Scientist: The binder covers a surface of the pyrimidine 5'-nucleotidase YjjG from Anaerostipes that is mostly helical, with some loops, and mixes hydrophobic and charged side chains.

The target, possibly one domain of the enzyme, is MAILFDVDDTLYDVSIPFCSACDKVFKEKYSIPSIDLFLAGRIHDIPVVDRIRKAFSKFGIQITESEVMEFHEVYRGEQTKITLTEGMKNVLEFCRQEGIFTGIITNGFSRAQWNKVKSLHLEEWIPRSHIIVSGDEGVRKPDPGIFKLAEQRFGLDMKDTWFIGDTYATDICGAIAAGWKSIWLNRRQDILPDGKTSPDYTVSDEEGLLNILLSK

The starting 90-residue minibinder is MQAFIASLLAFAAMQAERGGKDPTPEQQRIARRLKRQFKREMEKLQREKERTLRRLRREGGGDPAAIAAAKEAFRKQFSEAITIFYNVVP

A model of the two together, with the target as the first chain:
Amino acid sequence: MAILFDVDDTLYDVSIPFCSACDKVFKEKYSIPSIDLFLAGRIHDIPVVDRIRKAFSKFGIQITESEVMEFHEVYRGEQTKITLTEGMKNVLEFCRQEGIFTGIITNGFSRAQWNKVKSLHLEEWIPRSHIIVSGDEGVRKPDPGIFKLAEQRFGLDMKDTWFIGDTYATDICGAIAAGWKSIWLNRRQDILPDGKTSPDYTVSDEEGLLNILLSK
Amino acid sequence: MQAFIASLLAFAAMQAERGGKDPTPEQQRIARRLKRQFKREMEKLQREKERTLRRLRREGGGDPAAIAAAKEAFRKQFSEAITIFYNVVP
Repeated sequence: MAILFDVDDTLYDVSIPFCSACDKVFKEKYSIPSIDLFLAGRIHDIPVVDRIRKAFSKFGIQITESEVMEFHEVYRGEQTKITLTEGMKNVLEFCRQEGIFTGIITNGFSRAQWNKVKSLHLEEWIPRSHIIVSGDEGVRKPDPGIFKLAEQRFGLDMKDTWFIGDTYATDICGAIAAGWKSIWLNRRQDILPDGKTSPDYTVSDEEGLLNILLSK
Repeated sequence: MQAFIASLLAFAAMQAERGGKDPTPEQQRIARRLKRQFKREMEKLQREKERTLRRLRREGGGDPAAIAAAKEAFRKQFSEAITIFYNVVP
């Protein structure tokens, strides 16, 4: 049994650094709660710079390029402070104690994603050699090629390999296309699009995830 | 701007070759140069945007569709540069 994870919004809560940056940059200028900005801008597969613009646009506000640059600079600083969720720390500790193979497949630029690995102290549970960053490999989720790369590199049996991620369009689609098993950590209550293949499991939180792993 | 984006992506490729290792002294020097260049490129792009919008407002009575198209084109250029810079340069 092997389990591979996404990083962003799977191992840590992406709203925390986002909302902290919003509070620091916008709170005194605008009366919009930072969580409302996060939710309004939560659009998959677009850059954070476009998410913050779209969030403000939904409230009838056009922020300046100076404000966007200030937000991004502060946001980058807040990302150095990310921590594993307590639930995910428990999941990773369970996997370590049971001797379950664990790894990572994460989309992003090399430096950005390796900085997150460092900030989360992931190497305490998941060796660096088990971590695949799309920016290092030149291929990204949902392309099954990055899953097959992991399969070959680690000698995985696809019939007993699980991918756990929060994003259906990349994580779950990619895992299904590669013939892997999948658990959708759907903590944000995203809707499965009509006609799309269901993951093997859908859970709303890490407790549900741990219960599945315990029931093996 | 295109030349600057190419420089950022070349730097990203250098980082990818190291696979998460700490930056070399040369990479640190390049990062400092790219930081200065980013500031200059953003200032130039802002001035270009202001000149373009001023021209369009003066010409043809300020056609709203032309102004909107120019704003969107500049927004895309800013978005691309900001995204790559902040994900690549420490």

How do they meet?

Colleague: All the structures and outcomes here are predictions, with no binding measurement behind them. The binder's third helix runs across target D50, M69, H72, R76 and F109. Its second helix also reaches M69, and its first touches F109 and R111. Each variant carries swaps in the binder and is compared with the parent, the best design so far.

Scientist: What about S to Y at position 79? The serine hydrogen-bonds to target D50.

Colleague: Predicted affinity is far lower, and no reliable binding pose emerges. Tyrosine keeps a hydroxyl, but its ring is probably too large for the space.

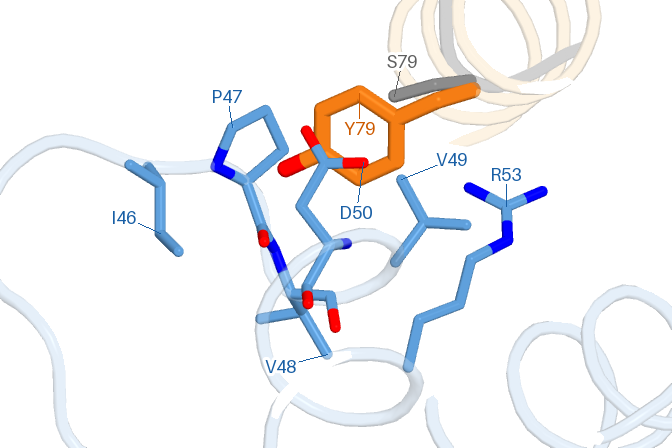
S to Y at 79, laid onto the parent's pose near target V49, D50 and R53, with the old side chain gray, the new one orange and target residues blue. Dashes in these pictures mark polar contacts in a single prediction; only those that persist from model to model count as bonds in the text.

Scientist: And Y to F at position 86, where the ring rests against target H72, E73 and R76?

Colleague: The modelled interface improves, making this the new parent. The ring keeps those neighbors, its backbone gains hydrogen bonds to target R76 and R111, and binder N87 also bonds to R111. Perhaps the hydroxyl is hard to accommodate there, and the helix settles better without it.

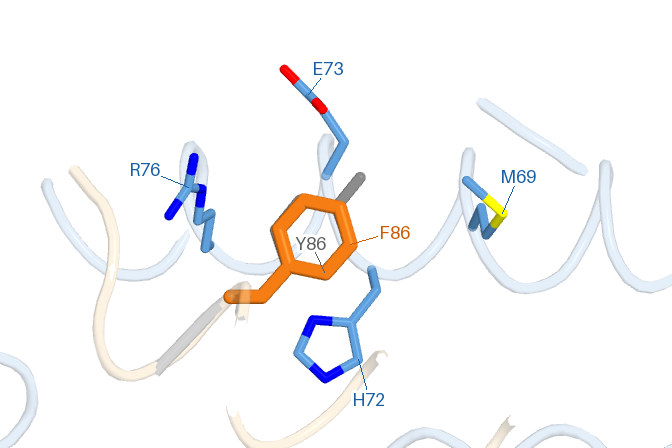
Y to F at 86, with target M69, H72, E73 and R76.

Scientist: Binder I82 nestles among target V49, M69 and H72. What does I to W at position 82 do?

Colleague: The calculation strongly disfavors it and finds no convincing placement. Tryptophan is hydrophobic too, but its broad, rigid rings likely overfill the site.

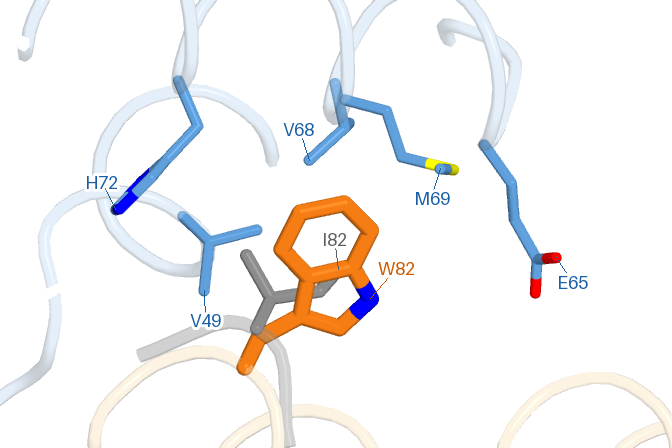
I to W at 82, with target V49, M69 and H72.

Scientist: Suppose we pair L to K at position 9 with F to W at position 86. L9 grazes target F109, while F86 lies against H72, E73 and R76.

Colleague: Predicted affinity is about the same, so the parent stays. K9 has no lasting contact. W86 trades E73 for target V48, Y75 and Q79 and hydrogen-bonds to the H72 backbone, but the binder's backbone bonds to R111 disappear. Gains and losses may cancel, though neither swap can be judged alone.

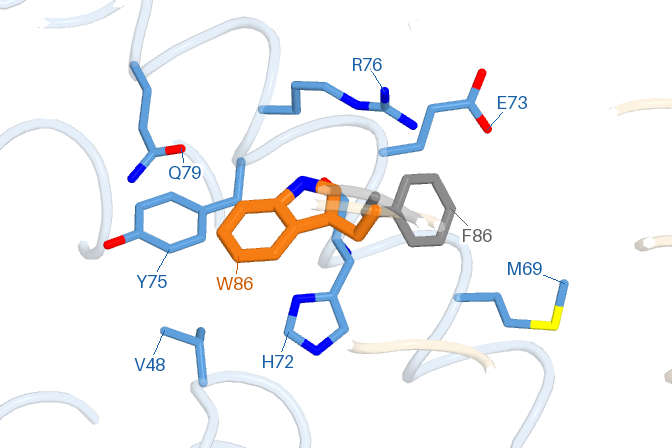
F to W at 86, with target V48, H72, Y75, R76 and Q79.

Scientist: Binder V88 touches target F109, and its backbone bonds to R111. How does V to S at position 88 fare?

Colleague: That variant is less likely to bind, by the model. The pose changes, and the serine makes no consistent contact. A small polar side chain presumably cannot replace valine's hydrophobic contact with the ring.

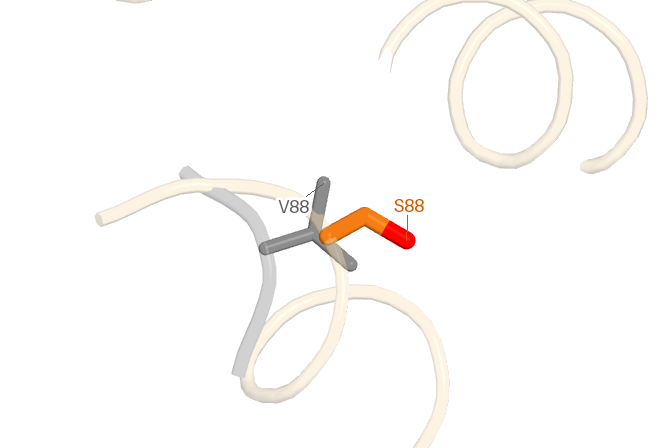
V to S at 88, with the old binder laid onto the new pose and no target residue close enough to draw.

Scientist: What about V to L at position 88, replacing that same valine beside target F109?

Colleague: Predicted affinity is much lower, and the model cannot place the binder with confidence. Hydrophobicity alone seems insufficient, and valine's compact, branched shape may be what fits.

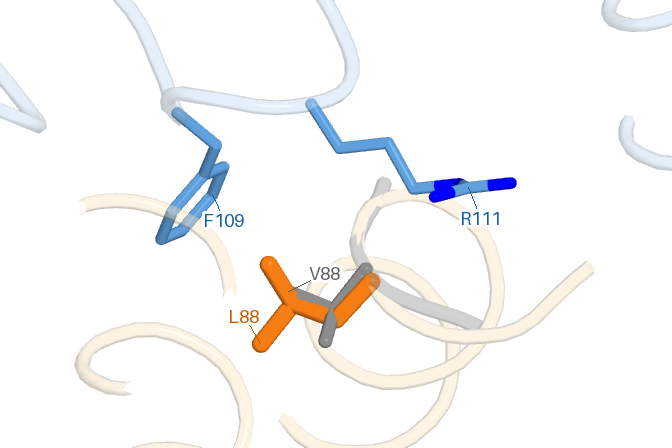
V to L at 88, with target F109 and R111.

Scientist: Take V to I at position 89 with P to Y at position 90. The V89 backbone bonds to target R76, and P90 leans on R111.

Colleague: The modelled interface deteriorates. I89 only brushes R111, while Y90 lies against R76 and bonds through its backbone to target N115. Binder G19 and N87 gain bonds to target S110 and R76, respectively, but binder residues 86 to 88 lose theirs to R111. The tail's rearrangement may cost more than it returns, and either swap could be responsible.

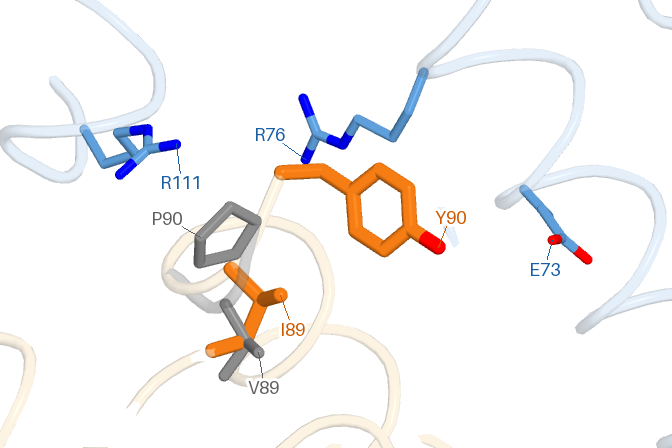
V to I at 89 and P to Y at 90, with target E73, R76 and R111.

Scientist: And S to F at position 79, where the serine bonds to target D50?

Colleague: It is heavily disfavored by the calculation, with no dependable pose. Phenylalanine cannot make that bond and, like tyrosine, probably crowds a tight polar spot.

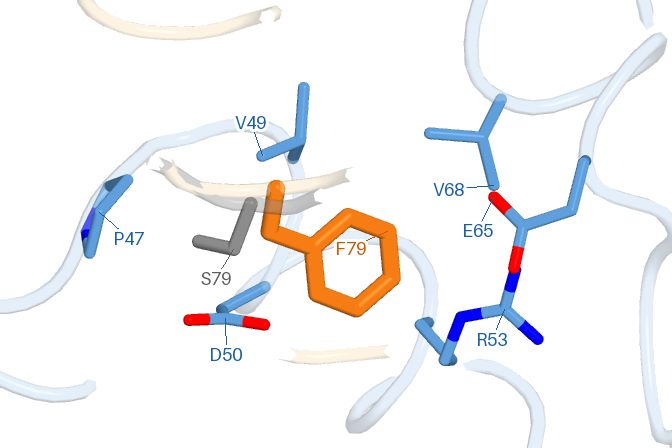
S to F at 79, with target V49, D50 and R53.

Scientist: Binder Q77 has no steady contact with the target. What happens with Q to M at position 77?

Colleague: Predicted affinity is higher, and the swap joins F86 in the parent. Methionine makes no steady contact either. Binder S79 gains a hydrogen bond to target R53, while I82 leaves target V49, and F86 and N87 lose their bonds to R111. The effect looks indirect, perhaps through a steadier or slightly shifted third helix.

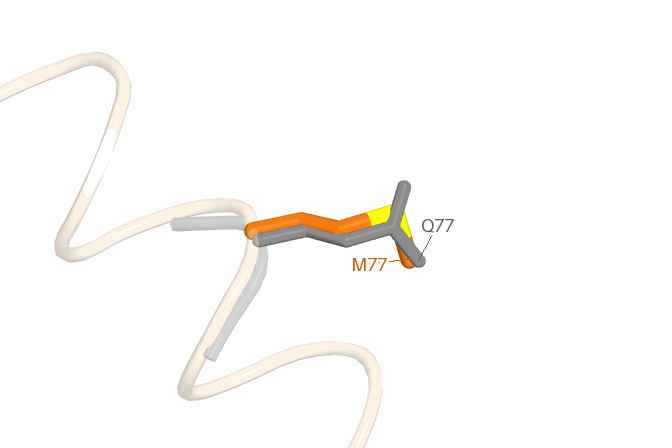
Q to M at 77, with no target residue close enough to draw.

Scientist: On this parent, what about F to Y at position 86? The ring still lies against target H72, E73 and R76.

Colleague: The modelled interface deteriorates sharply. Tyrosine keeps those neighbors, but its backbone bond to R76 goes, as does the bond from binder S79 to target R53. This supports the idea that the hydroxyl is poorly accommodated.

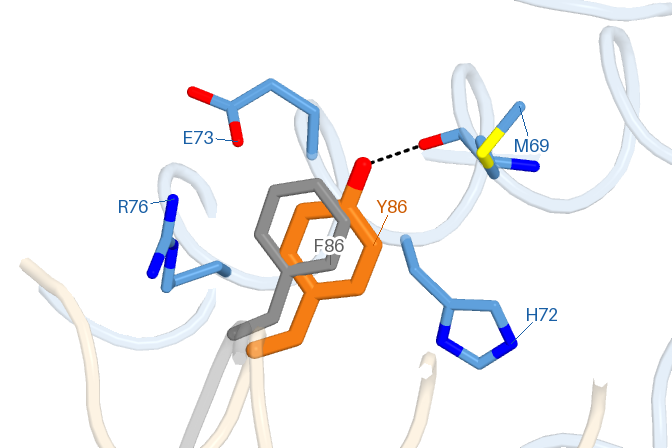
F to Y at 86, with target M69, H72, E73 and R76.

Scientist: How about V to M at position 88, where valine contacts target F109?

Colleague: By the model, it is far less likely to bind, and no trustworthy pose appears. Even a flexible side chain seems too long here, consistent with the leucine result.

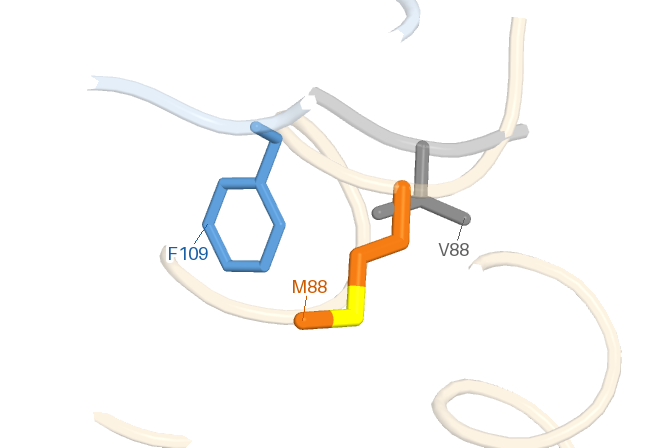
V to M at 88, laid onto the parent's pose, with target F109.

Scientist: Consider A to L at position 12 with R to I at position 75. A12 just brushes target F109. R75 forms a salt bridge with target D50 and lies against R53, despite their like charges.

Colleague: The calculation strongly disfavors the pair, leaving the pose uncertain. Isoleucine cannot make the salt bridge, and leucine may crowd F109. Either or both could explain it.

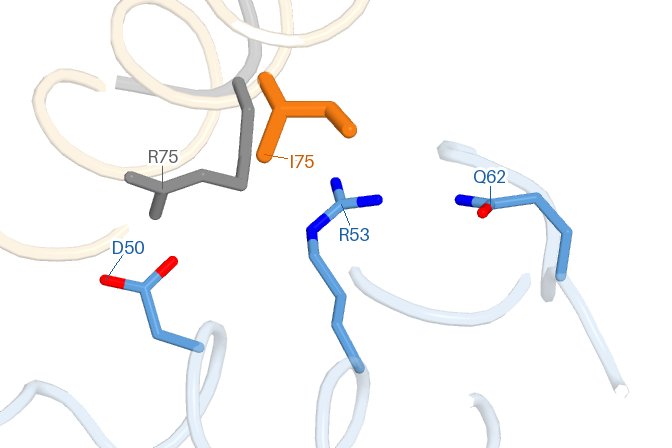
R to I at 75, with target D50, R53 and Q62.

Scientist: Binder F78 rests on target E65. What does F to L at position 78 give?

Colleague: Predicted affinity is lower. Leucine still touches E65, and binder I82 regains target V49, but S79 loses its bond to target R53. The larger, flat ring may brace the helix better.

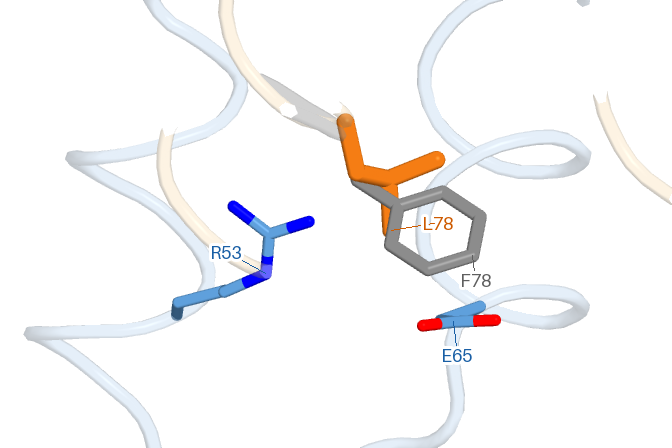
F to L at 78, with target R53 and E65.

Scientist: And M to E at position 42 together with F to Y at position 86? M42 contacts target M69, and F86 has H72, E73 and R76.

Colleague: This variant is much less likely to bind, by the model. E42 hardly reaches M69, which binder F78 now touches. Y86 loses E73, and S79 loses its bond to target R53. A charge probably suits M69 poorly, but the tyrosine swap alone is already very costly, so the glutamate's share is unknown.

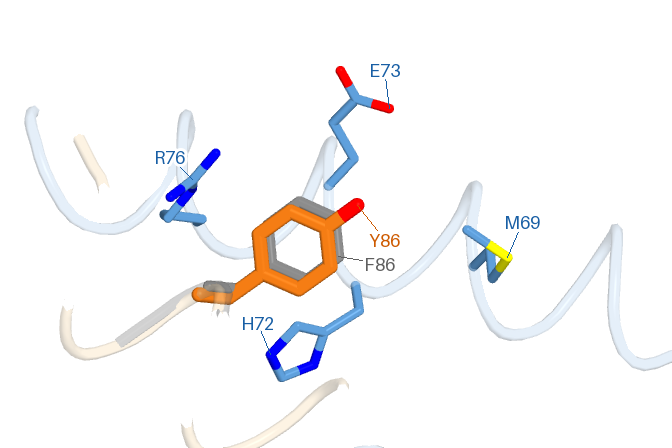
F to Y at 86, with target M69, H72, E73 and R76.

Scientist: What about Q to E at position 27 with Q to L at position 28? Neither glutamine, in the binder's second helix, keeps contact with the target.

Colleague: The pair is favored by the calculation, and both enter the parent. Neither new residue holds a target contact, so the interface offers no explanation. One or both might stabilize the binder's own helix.

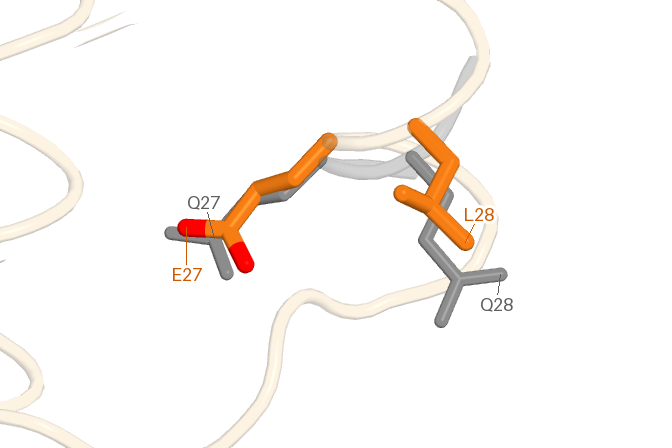
Q to E at 27 and Q to L at 28, with no target residue close enough to draw.

Scientist: And F to P at position 78, replacing the ring that rests on target E65?

Colleague: The modelled interface deteriorates badly. Proline has no stable target contact. Binder M42 loses target M69, S79 loses R53 and I82 loses H72, although I82 picks up V49 and A12 settles on F109. Beyond removing the ring, proline probably distorts the helix, since it lacks a backbone amide hydrogen.

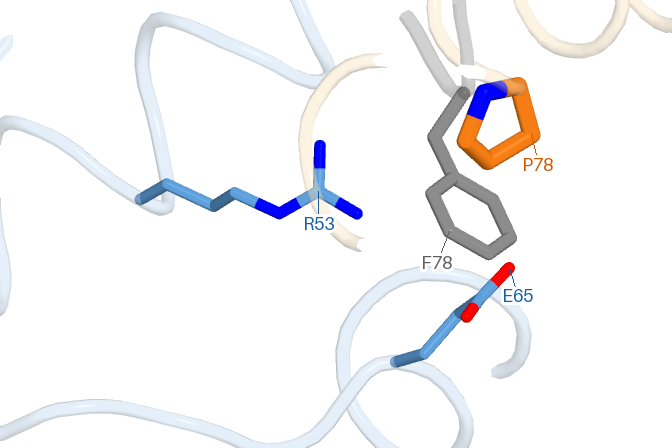
F to P at 78, with target R53 and E65.

Scientist: Which design comes out best overall?

Colleague: The one with E27, L28, M77 and F86. Its predicted affinity is far higher than the start's, and its interface is modelled with confidence.

Its sequence is MQAFIASLLAFAAMQAERGGKDPTPEELRIARRLKRQFKREMEKLQREKERTLRRLRREGGGDPAAIAAAKEAFRKMFSEAITIFFNVVP

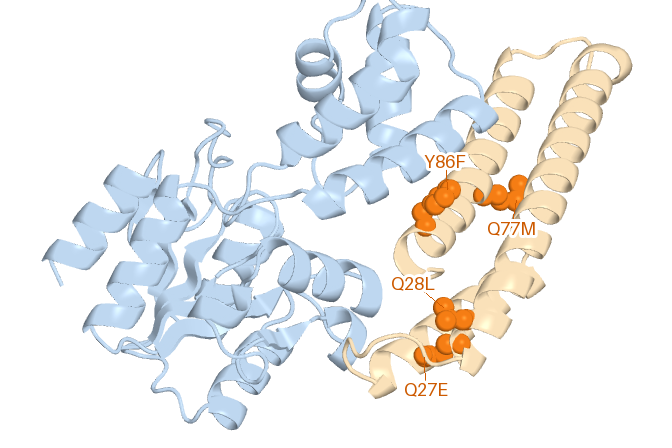
The whole final complex, with the target pale blue, the binder pale orange and side chains that differ from the start as orange spheres.

Scientist: So what does this target want from a binder?

Colleague: The predictions favor a closely fitted third helix. That means small, polar S79 bonding to target D50 and R53, medium-sized I82 against target M69 and H72, and compact, hydrophobic V88 on target F109. They favor phenylalanine at 78, over target E65, and at 86, against target H72, E73 and R76, where tryptophan may also be tolerated.

The best model also keeps binder R75 paired with target D50, binder F38 and M42 on target M69, and binder I84 and N87 on target F109, though no variant isolates their contributions. Positions away from the interface can help too.

The calculations argue against aromatic rings at 79, tryptophan at 82, tyrosine at 86, leucine or especially proline at 78, and either serine or longer side chains at 88.